Biochemist: The target is the ribosomal processing cysteine protease Prp from Eubacteriales: MSIWLEDEIIVGFEIKGHAGYADKGYDIICSAVSAISYTAVGYFENKYNPEGKMDKISYIESDGYMKFTRPISTNSKEIIKDNAVLEAMVLGFKQVEYSYGSKFVRVKEEEV

The starting design is a 63-residue minibinder: MTKEEILKLAKEKLKEAKKSSPGGIVELYMDVTELISETDDEEVIAEFLNEARKFVEEAKKEN

In silico complex, binder last:
């Protein structure tokens, strides 16, 4: 998976799948990664797209794949909270990687 | 809650997650996200993230 950074600020992420890996211990660990990602995505969707409009949706998902693009905010107080949610998400991903091994989850941070 | 109480709770939650299954890690970061969304105190948010960073660094060294 890739975490996209701009000037050390998280601006999005991409989770690339493992289509067809649901039959083993990978399923539990992949489910944990997905749940952490949905927690962060849900925070942004509830805050910036509460009506659930499809043209404002911050993420794309398909089988074994998710891409999230951070919504733009101009409120400095809200930006601090948004940054914190994304950082907490990345720390959760890293904890899964460190606890279960990079063969299941590999976190890659990329400057864009 | 006071700043001190939030930090104490955060440390206890992080300690429990170290012992937990993948579901426990998920629960922790769901709780963290909720705490961040409910507080407007920038200093509390910063200190909580600092504790989480320390926790992840310890997990890295152990594995």
């Amino acid at each position: 998976m890739s975490i996209w950074l701009e000037d050390e600020i998280i601006v999005g992420f991409e989770i690339k799948g493992h289509a067809g890996y649901a039959d083993k211990g990978y399923d539990i660990i992949c489910s944990a990664v997905s749940a952490i990602s949905y927690t962060a995505v849900g925070y942004f969707e509830n805050k910036y797209n509460p009506e659930g409009k499809m043209d404002k949706i911050s993420y794309i998902e398909s089988d074994g794949y998710m891409k999230f693009t951070r919504p733009i905010s101009t409120n400095s107080k809200e930006i601090i909270k948004d940054n914190a949610v994304l950082e907490a998400m990345v720390l959760g991903f890293k904890q899964v990687e460190y606890s279960y091994g990079s063969k299941f989850v590999r976190v890659k941070e990329e400057e864009v | 809650m006071t700043k001190e109480e939030i930090l104490k709770l955060a440390k206890e939650k992080l300690k429990e997650a170290k012992k937990s299954s993948p579901g426990g890690i998920v629960e922790l970061y769901m709780d963290v996200t909720e705490l961040i969304s409910e507080t407007d105190d920038e200093e509390v948010i910063a200190e909580f993230l600092n504790e989480a960073r320390k926790f992840v660094e310890e997990a890295k060294k152990e594995n």

How does it sit?

Structural biologist: Every structure and outcome here is computed, and nothing has been measured. The binder's second helix lies against target helices, reaching from Tyr100 to Lys81. Its third helix covers target Ile80, Ala84, Leu91 and Tyr98. Binder Asp40 and Arg53 form salt bridges with target Lys81 and Glu87, respectively.

Biochemist: Compare each binder variant with the incumbent, the best design so far. First is S37Q/R53K. Ser37 touches target Tyr43 and makes a backbone hydrogen bond with Lys81, while Arg53 meets Glu87 and Leu91. Keep, cut, or indifferent?

Structural biologist: Indifferent; predicted binding is flat, so the starting design stays. Gln37 preserves serine's contacts. Lys53 retains target Leu91 but loses the salt bridge, suggesting that bridge is dispensable here.

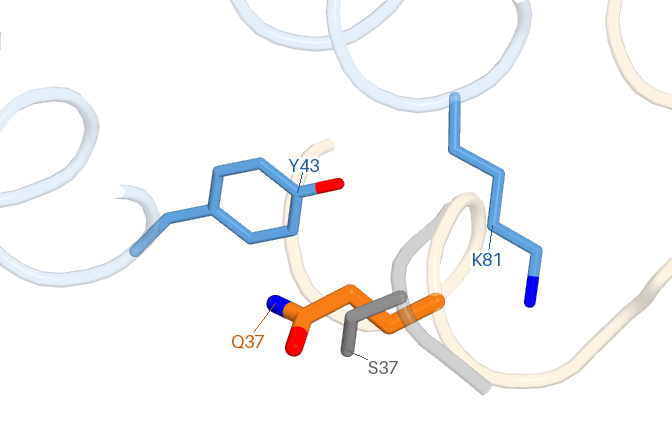
S37Q beside target Tyr43 and Lys81, with the old side chain gray, the new one orange and target residues blue. In every panel, a dashed line is a polar contact in that particular model; the discussion ignores those that don't recur across predictions.

Biochemist: Binder Thr33, in helix 2, rests against target Thr39, Tyr43 and Val85. Does T33V improve recognition?

Structural biologist: No, modelled recognition is unaffected. The similarly sized valine keeps all three partners, so the hydroxyl probably contributes little.

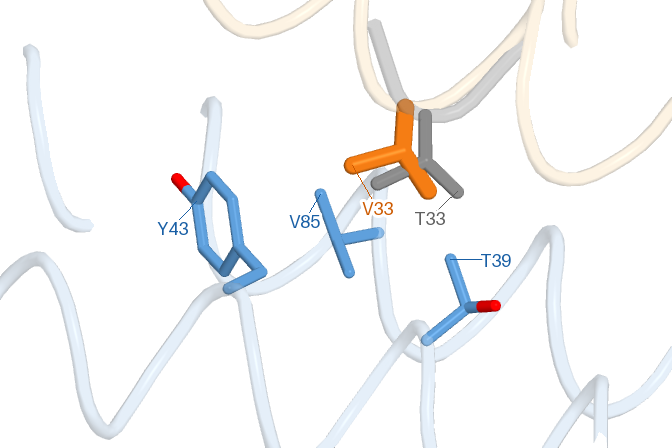
T33V among target Thr39, Tyr43 and Val85.

Biochemist: Pro22 contacts target Ile28 and Tyr100, and Leu49 covers Ala84, Glu87 and Ala88. Is P22E/L49P a good or bad idea?

Structural biologist: Bad idea; predicted binding drops. Glu22 meets target Ala32 and hydrogen-bonds to Tyr100, but Pro49 retains only Ala84. Proline within helix 3 may distort it, though either mutation could be responsible.

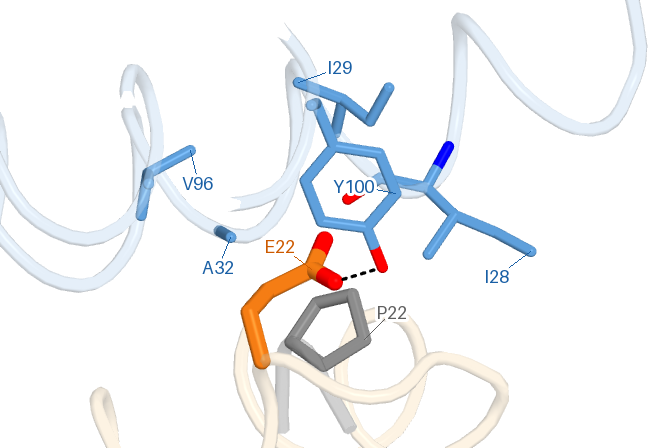
P22E near target Ile28, Ala32 and Tyr100.

Biochemist: Ile25 lies on target Gln95 and Val96, and Val56 on Leu91 and Tyr98. Would I25H/V56F improve, impair, or maintain binding?

Structural biologist: It is expected to impair it. No reliable pose emerges, so the new contacts are unknown. A polar histidine or bulky phenylalanine may fit poorly where aliphatic side chains sat.

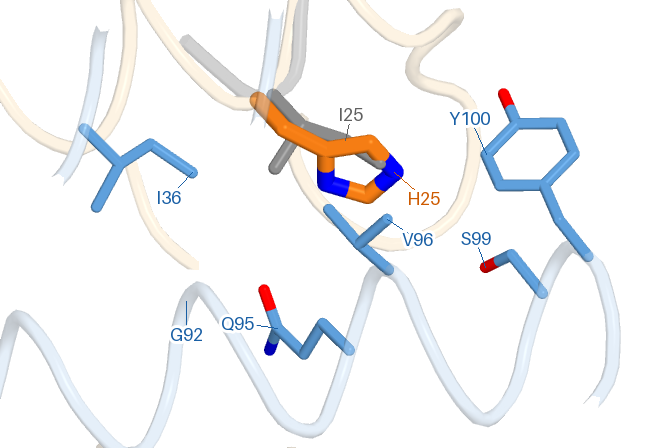
I25H near target Gly92, Gln95 and Val96.

Biochemist: P22A alone replaces the proline against target Ile28 and Tyr100. True or false: it binds less tightly than the incumbent.

Structural biologist: False; computed binding is roughly equal. Ala22 loses target Ile28 but stays against Tyr100 and adds a backbone hydrogen bond there, perhaps an even trade.

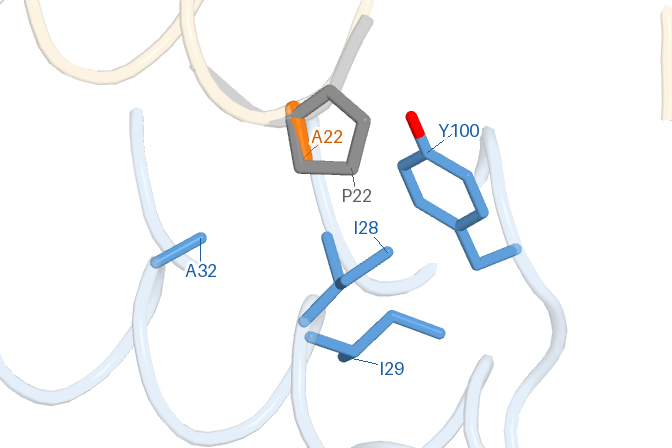
P22A beside target Ile28 and Tyr100.

Biochemist: Loop residue Ser20 grazes target Tyr100, and Val26 sits on Ala32 and Ala35. Your call on S20N/V26M?

Structural biologist: Indifferent; predicted binding is level. Asn20 makes a backbone hydrogen bond with target Tyr100. Met26 covers the same alanines, so its extra length seems to offer little.

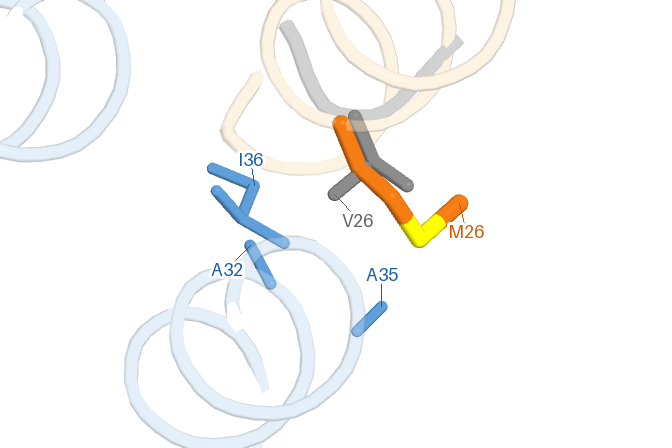
V26M beside target Ala32, Ala35 and Ile36.

Biochemist: Ala52, in helix 3, only brushes target Leu91, as Ser20 does Tyr100. Does S20N/A52L improve recognition?

Structural biologist: Yes, modelled recognition improves, making this the incumbent. Leu52 reaches target Ala88 and Leu91. Asn20 still only brushes Tyr100, though binder Ser21 gains a backbone hydrogen bond there. Filling space beside Leu91 plausibly helps, but neither mutation is isolated.

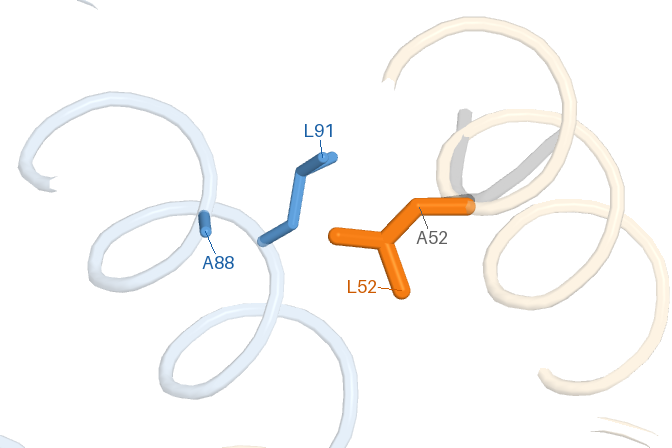
A52L beside target Ala88 and Leu91.

Biochemist: In helix 2, Leu28 skims target Gln95, while binder Ile36 rests on Lys81, Ala84 and Val85. L28Y/I36L: good idea or bad?

Structural biologist: Bad; predicted affinity falls. Tyr28 finds no lasting partner, Leu36 loses target Lys81, and backbone hydrogen bonds from binder Ser21 and Ser37 disappear. Isoleucine's branching may fit better, although the tyrosine could also matter.

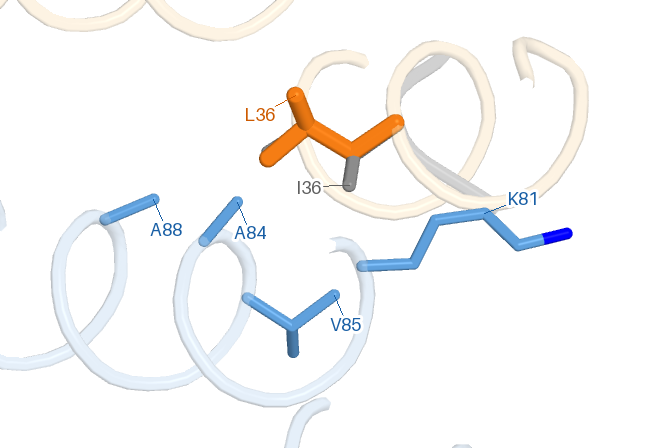
I36L near target Lys81, Ala84 and Val85.

Biochemist: Leu52 contacts target Ala88 and Leu91, and Phe55 contacts Gln95. What is your estimate for L52E/F55Y?

Structural biologist: It is expected to maintain binding, so the incumbent stays. Tyr55 keeps target Gln95, and Glu52 keeps only Leu91. Glutamate's methylene groups may partly substitute for leucine.

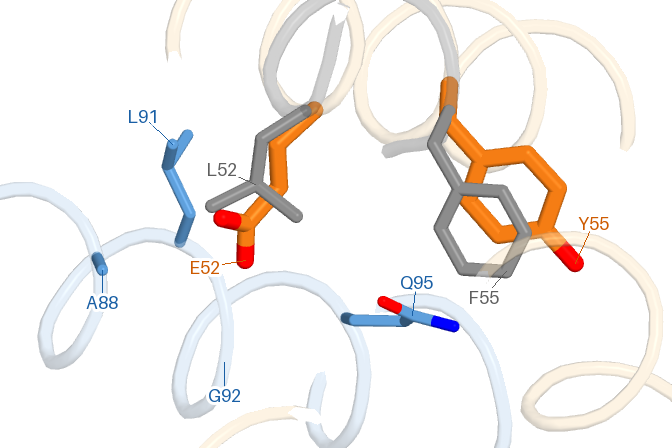
L52E/F55Y near target Ala88, Leu91 and Gln95.

Biochemist: Binder Ile36 meets target Lys81, Ala84 and Val85, and Glu42 meets Ile80. True or false: I36K/E42Y binds less tightly.

Structural biologist: True, far less tightly by prediction, and the binder cannot be placed with confidence. Lysine may be disfavored on a nonpolar patch beside target Lys81, and tyrosine may be too bulky.

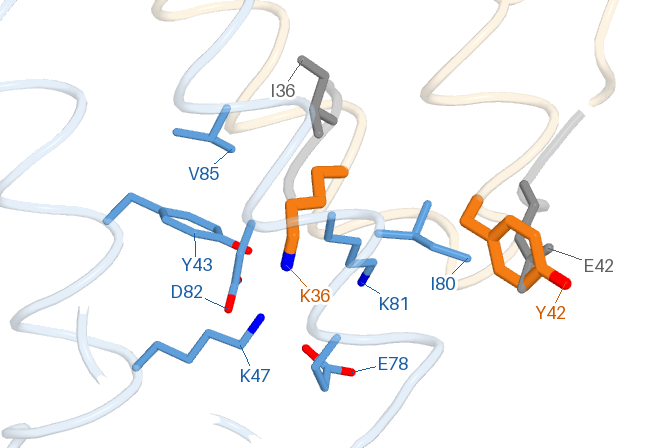
I36K/E42Y laid onto the earlier design's pose, near target Ile80, Lys81 and Val85.

Biochemist: Lys11, in helix 1, has no persistent target contact. Keep, cut, or indifferent on K11R?

Structural biologist: Keep; predicted binding improves, and this becomes the incumbent. Arg11 has no persistent partner on the target either, so contacts don't explain the gain.

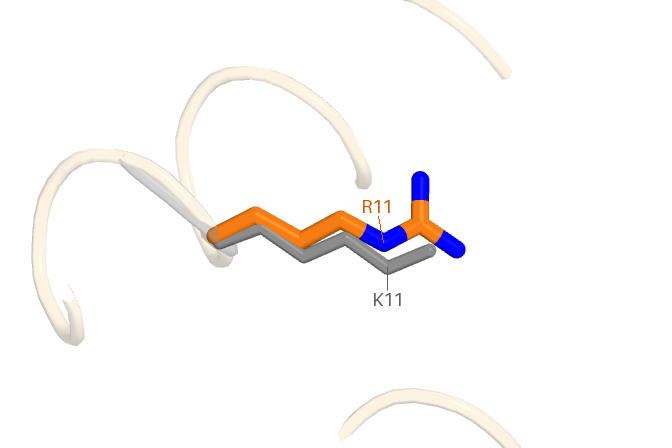
K11R, with no target residue close enough to draw.

Biochemist: Binder Ile36 now touches target Ala84 and Val85, and Leu52 touches Ala88 and Leu91. Does I36R/L52Y improve recognition?

Structural biologist: No, modelled recognition worsens greatly, leaving no dependable pose. A positive charge at binder position 36 is again suspect, though tyrosine's share cannot be separated here.

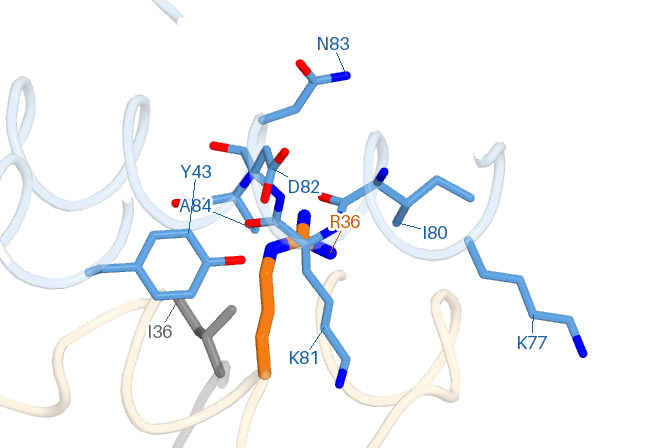
I36R laid onto the earlier design's pose, near target Ile80, Lys81 and Ala84.

Biochemist: Ala59 grazes target Gln95 and Tyr98, and the terminal Asn63 leans on Tyr98. Is A59P/N63D a good idea?

Structural biologist: No, computed binding drops. Pro59 only skims target Tyr98, while Asp63 and binder Val56 lose it. Proline may disturb the end of helix 3, loosening its hold on that ring.

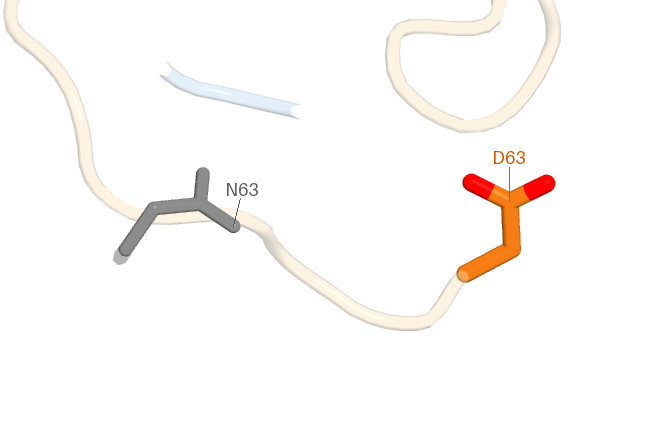
N63D, with the old binder laid onto the new pose and no target residue close enough to draw.

Biochemist: Tyr29 covers target Ala88, Leu91 and Gly92 and hydrogen-bonds to Gln95. Ala59 brushes Gln95 and Tyr98. Estimate the effect of Y29T/A59V.

Structural biologist: Binding is expected to improve, and both mutations carry forward. Thr29 contacts target Ile36 instead, while Val59 lightly touches Gln95, Tyr98 and Ser99. Binder Ile25 gains target Gly92 and binder Val56 gains Gln95, so removing the ring may let neighbors settle closer.

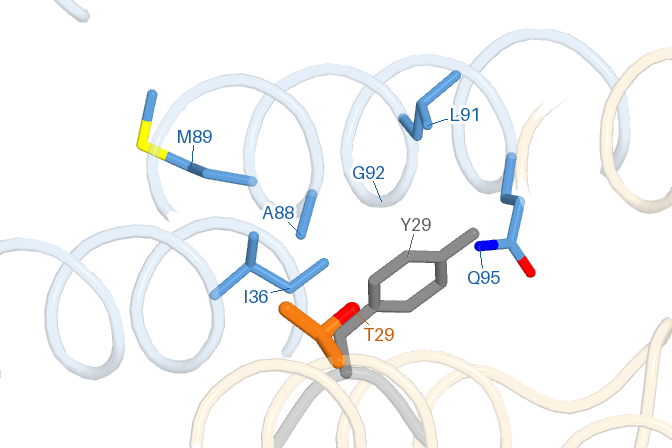
Y29T among target Ile36, Ala88, Leu91, Gly92 and Gln95.

Biochemist: Glu42, early in helix 3, rests on target Ile80. True or false: E42W binds less tightly than the incumbent.

Structural biologist: True, and the predicted loss is large. Trp42 scarcely reaches target Ile80. Its ring may be hard to accommodate, though that contact alone hardly explains so large an effect.

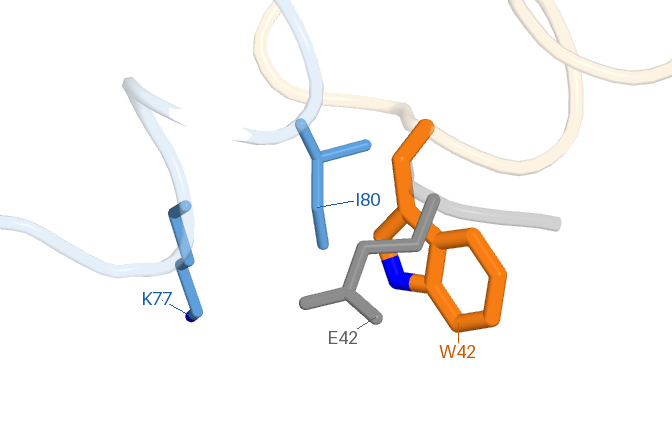
E42W near target Lys77 and Ile80.

Biochemist: Pro22 still meets target Ile28 and Tyr100, and Ser37 meets Tyr43, with a backbone hydrogen bond to Lys81. Your call on P22A/S37Q?

Structural biologist: Keep; predicted binding improves, giving a new incumbent. Ala22 trades target Ile28 for a backbone hydrogen bond to Tyr100, Gln37 preserves serine's contacts, and binder Asn20 shifts to target Ser99. Both mutations appeared in neutral variants earlier, so the benefit may depend on their pairing or on the intervening changes.

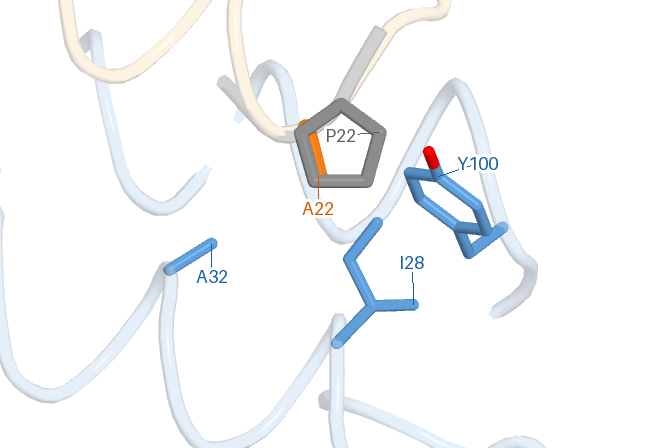
P22A near target Ile28, Ala32 and Tyr100.

Biochemist: Glu42 touches target Ile80, while Phe48 has no stable contact across the interface. Does E42P/F48I improve recognition?

Structural biologist: Yes, modelled recognition improves, and this takes over as incumbent. Pro42 keeps target Ile80, and Ile48 stays off the interface. Proline often suits a helix's first turn, which could help here, but the contacts offer no clear explanation.

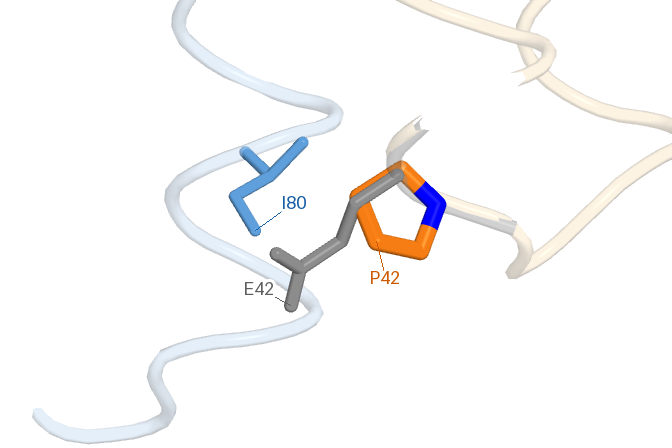
E42P beside target Ile80.

Biochemist: Binder Thr39, in a loop, makes a backbone hydrogen bond with target Lys81, and Arg53 pairs with Glu87. T39F/R53D: good idea or bad?

Structural biologist: Bad; predicted binding drops. Both interactions vanish, leaving Phe39 grazing target Lys81 and Asp53 grazing Leu91. Lys53 lost the bridge without evident cost, so the loop change or a negative charge near target Glu87 seems the likelier cause.

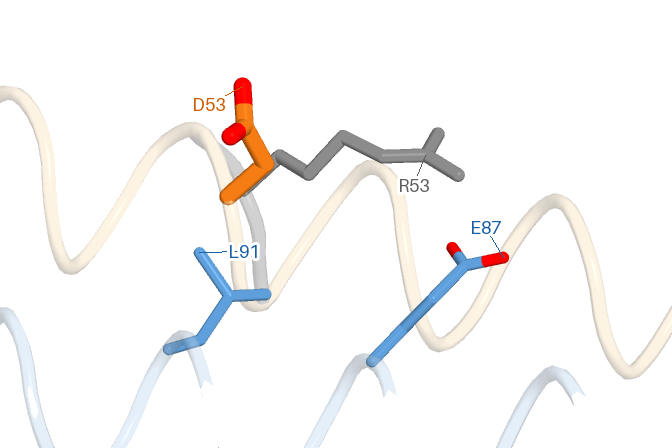
R53D near target Glu87 and Leu91.

Biochemist: Leu28 skims target Gln95, and Leu52 covers Ala88 and Leu91. Would L28V/L52Y improve, impair, or maintain binding?

Structural biologist: It is expected to maintain it, so the incumbent stands. Val28 still skims target Gln95, while Tyr52 keeps both partners and hydrogen-bonds to Gln95. There seems to be room for tyrosine, which points toward arginine as the problem in I36R/L52Y.

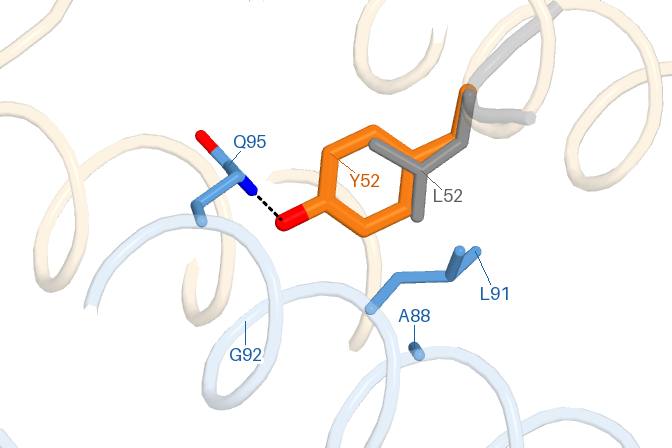
L52Y among target Ala88, Leu91 and Gln95.

Biochemist: Which design is best overall?

Structural biologist: The one carrying K11R/S20N/P22A/Y29T/S37Q/E42P/F48I/A52L/A59V. It is predicted to bind far better than the start, with a confidently modelled interface. Its sequence is: MTKEEILKLAREKLKEAKKNSAGGIVELTMDVTELIQETDDPEVIAEILNELRKFVEEVKKEN

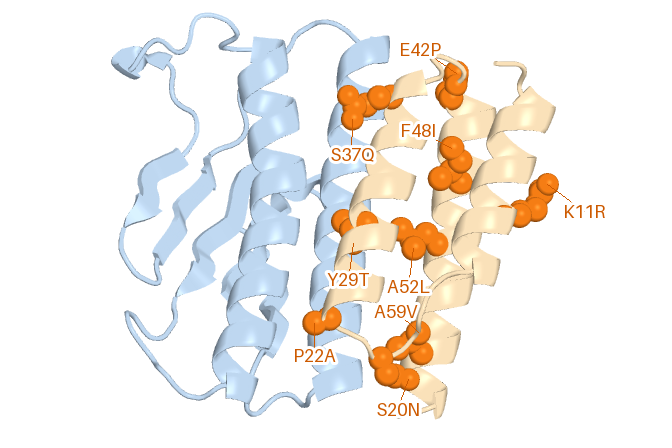
The final complex, with the target pale blue, the binder pale orange and side chains that differ from the start as orange spheres.

Biochemist: What does this target want from a binder?

Structural biologist: The predictions favor two helices presenting mostly aliphatic side chains. In helix 2, Ile25 covers target Gly92, Gln95 and Val96, Val26 and a small Thr29 meet target Ile36, and binder Ile36 sits on Ala84. Position 33 accepts threonine or valine. In helix 3, Pro42 meets target Ile80, while Leu49, Leu52 and Val56 follow the surface from Ala84 through Leu91 to Tyr98. Position 52 tolerates varied side chains long enough to reach Leu91.

Around that core, they favor polar links: binder Asn20 to target Ser99, a backbone hydrogen bond from Ala22 to target Tyr100, binder Thr39 and Asp40 to target Lys81, and arginine or lysine at position 53.

They disfavor tryptophan at binder position 42. Less certainly, because these mutations came in pairs, they also disfavor positive charge at 36, proline at 49 or 59, histidine at 25 with phenylalanine at 56, and phenylalanine at 39 with aspartate at 53.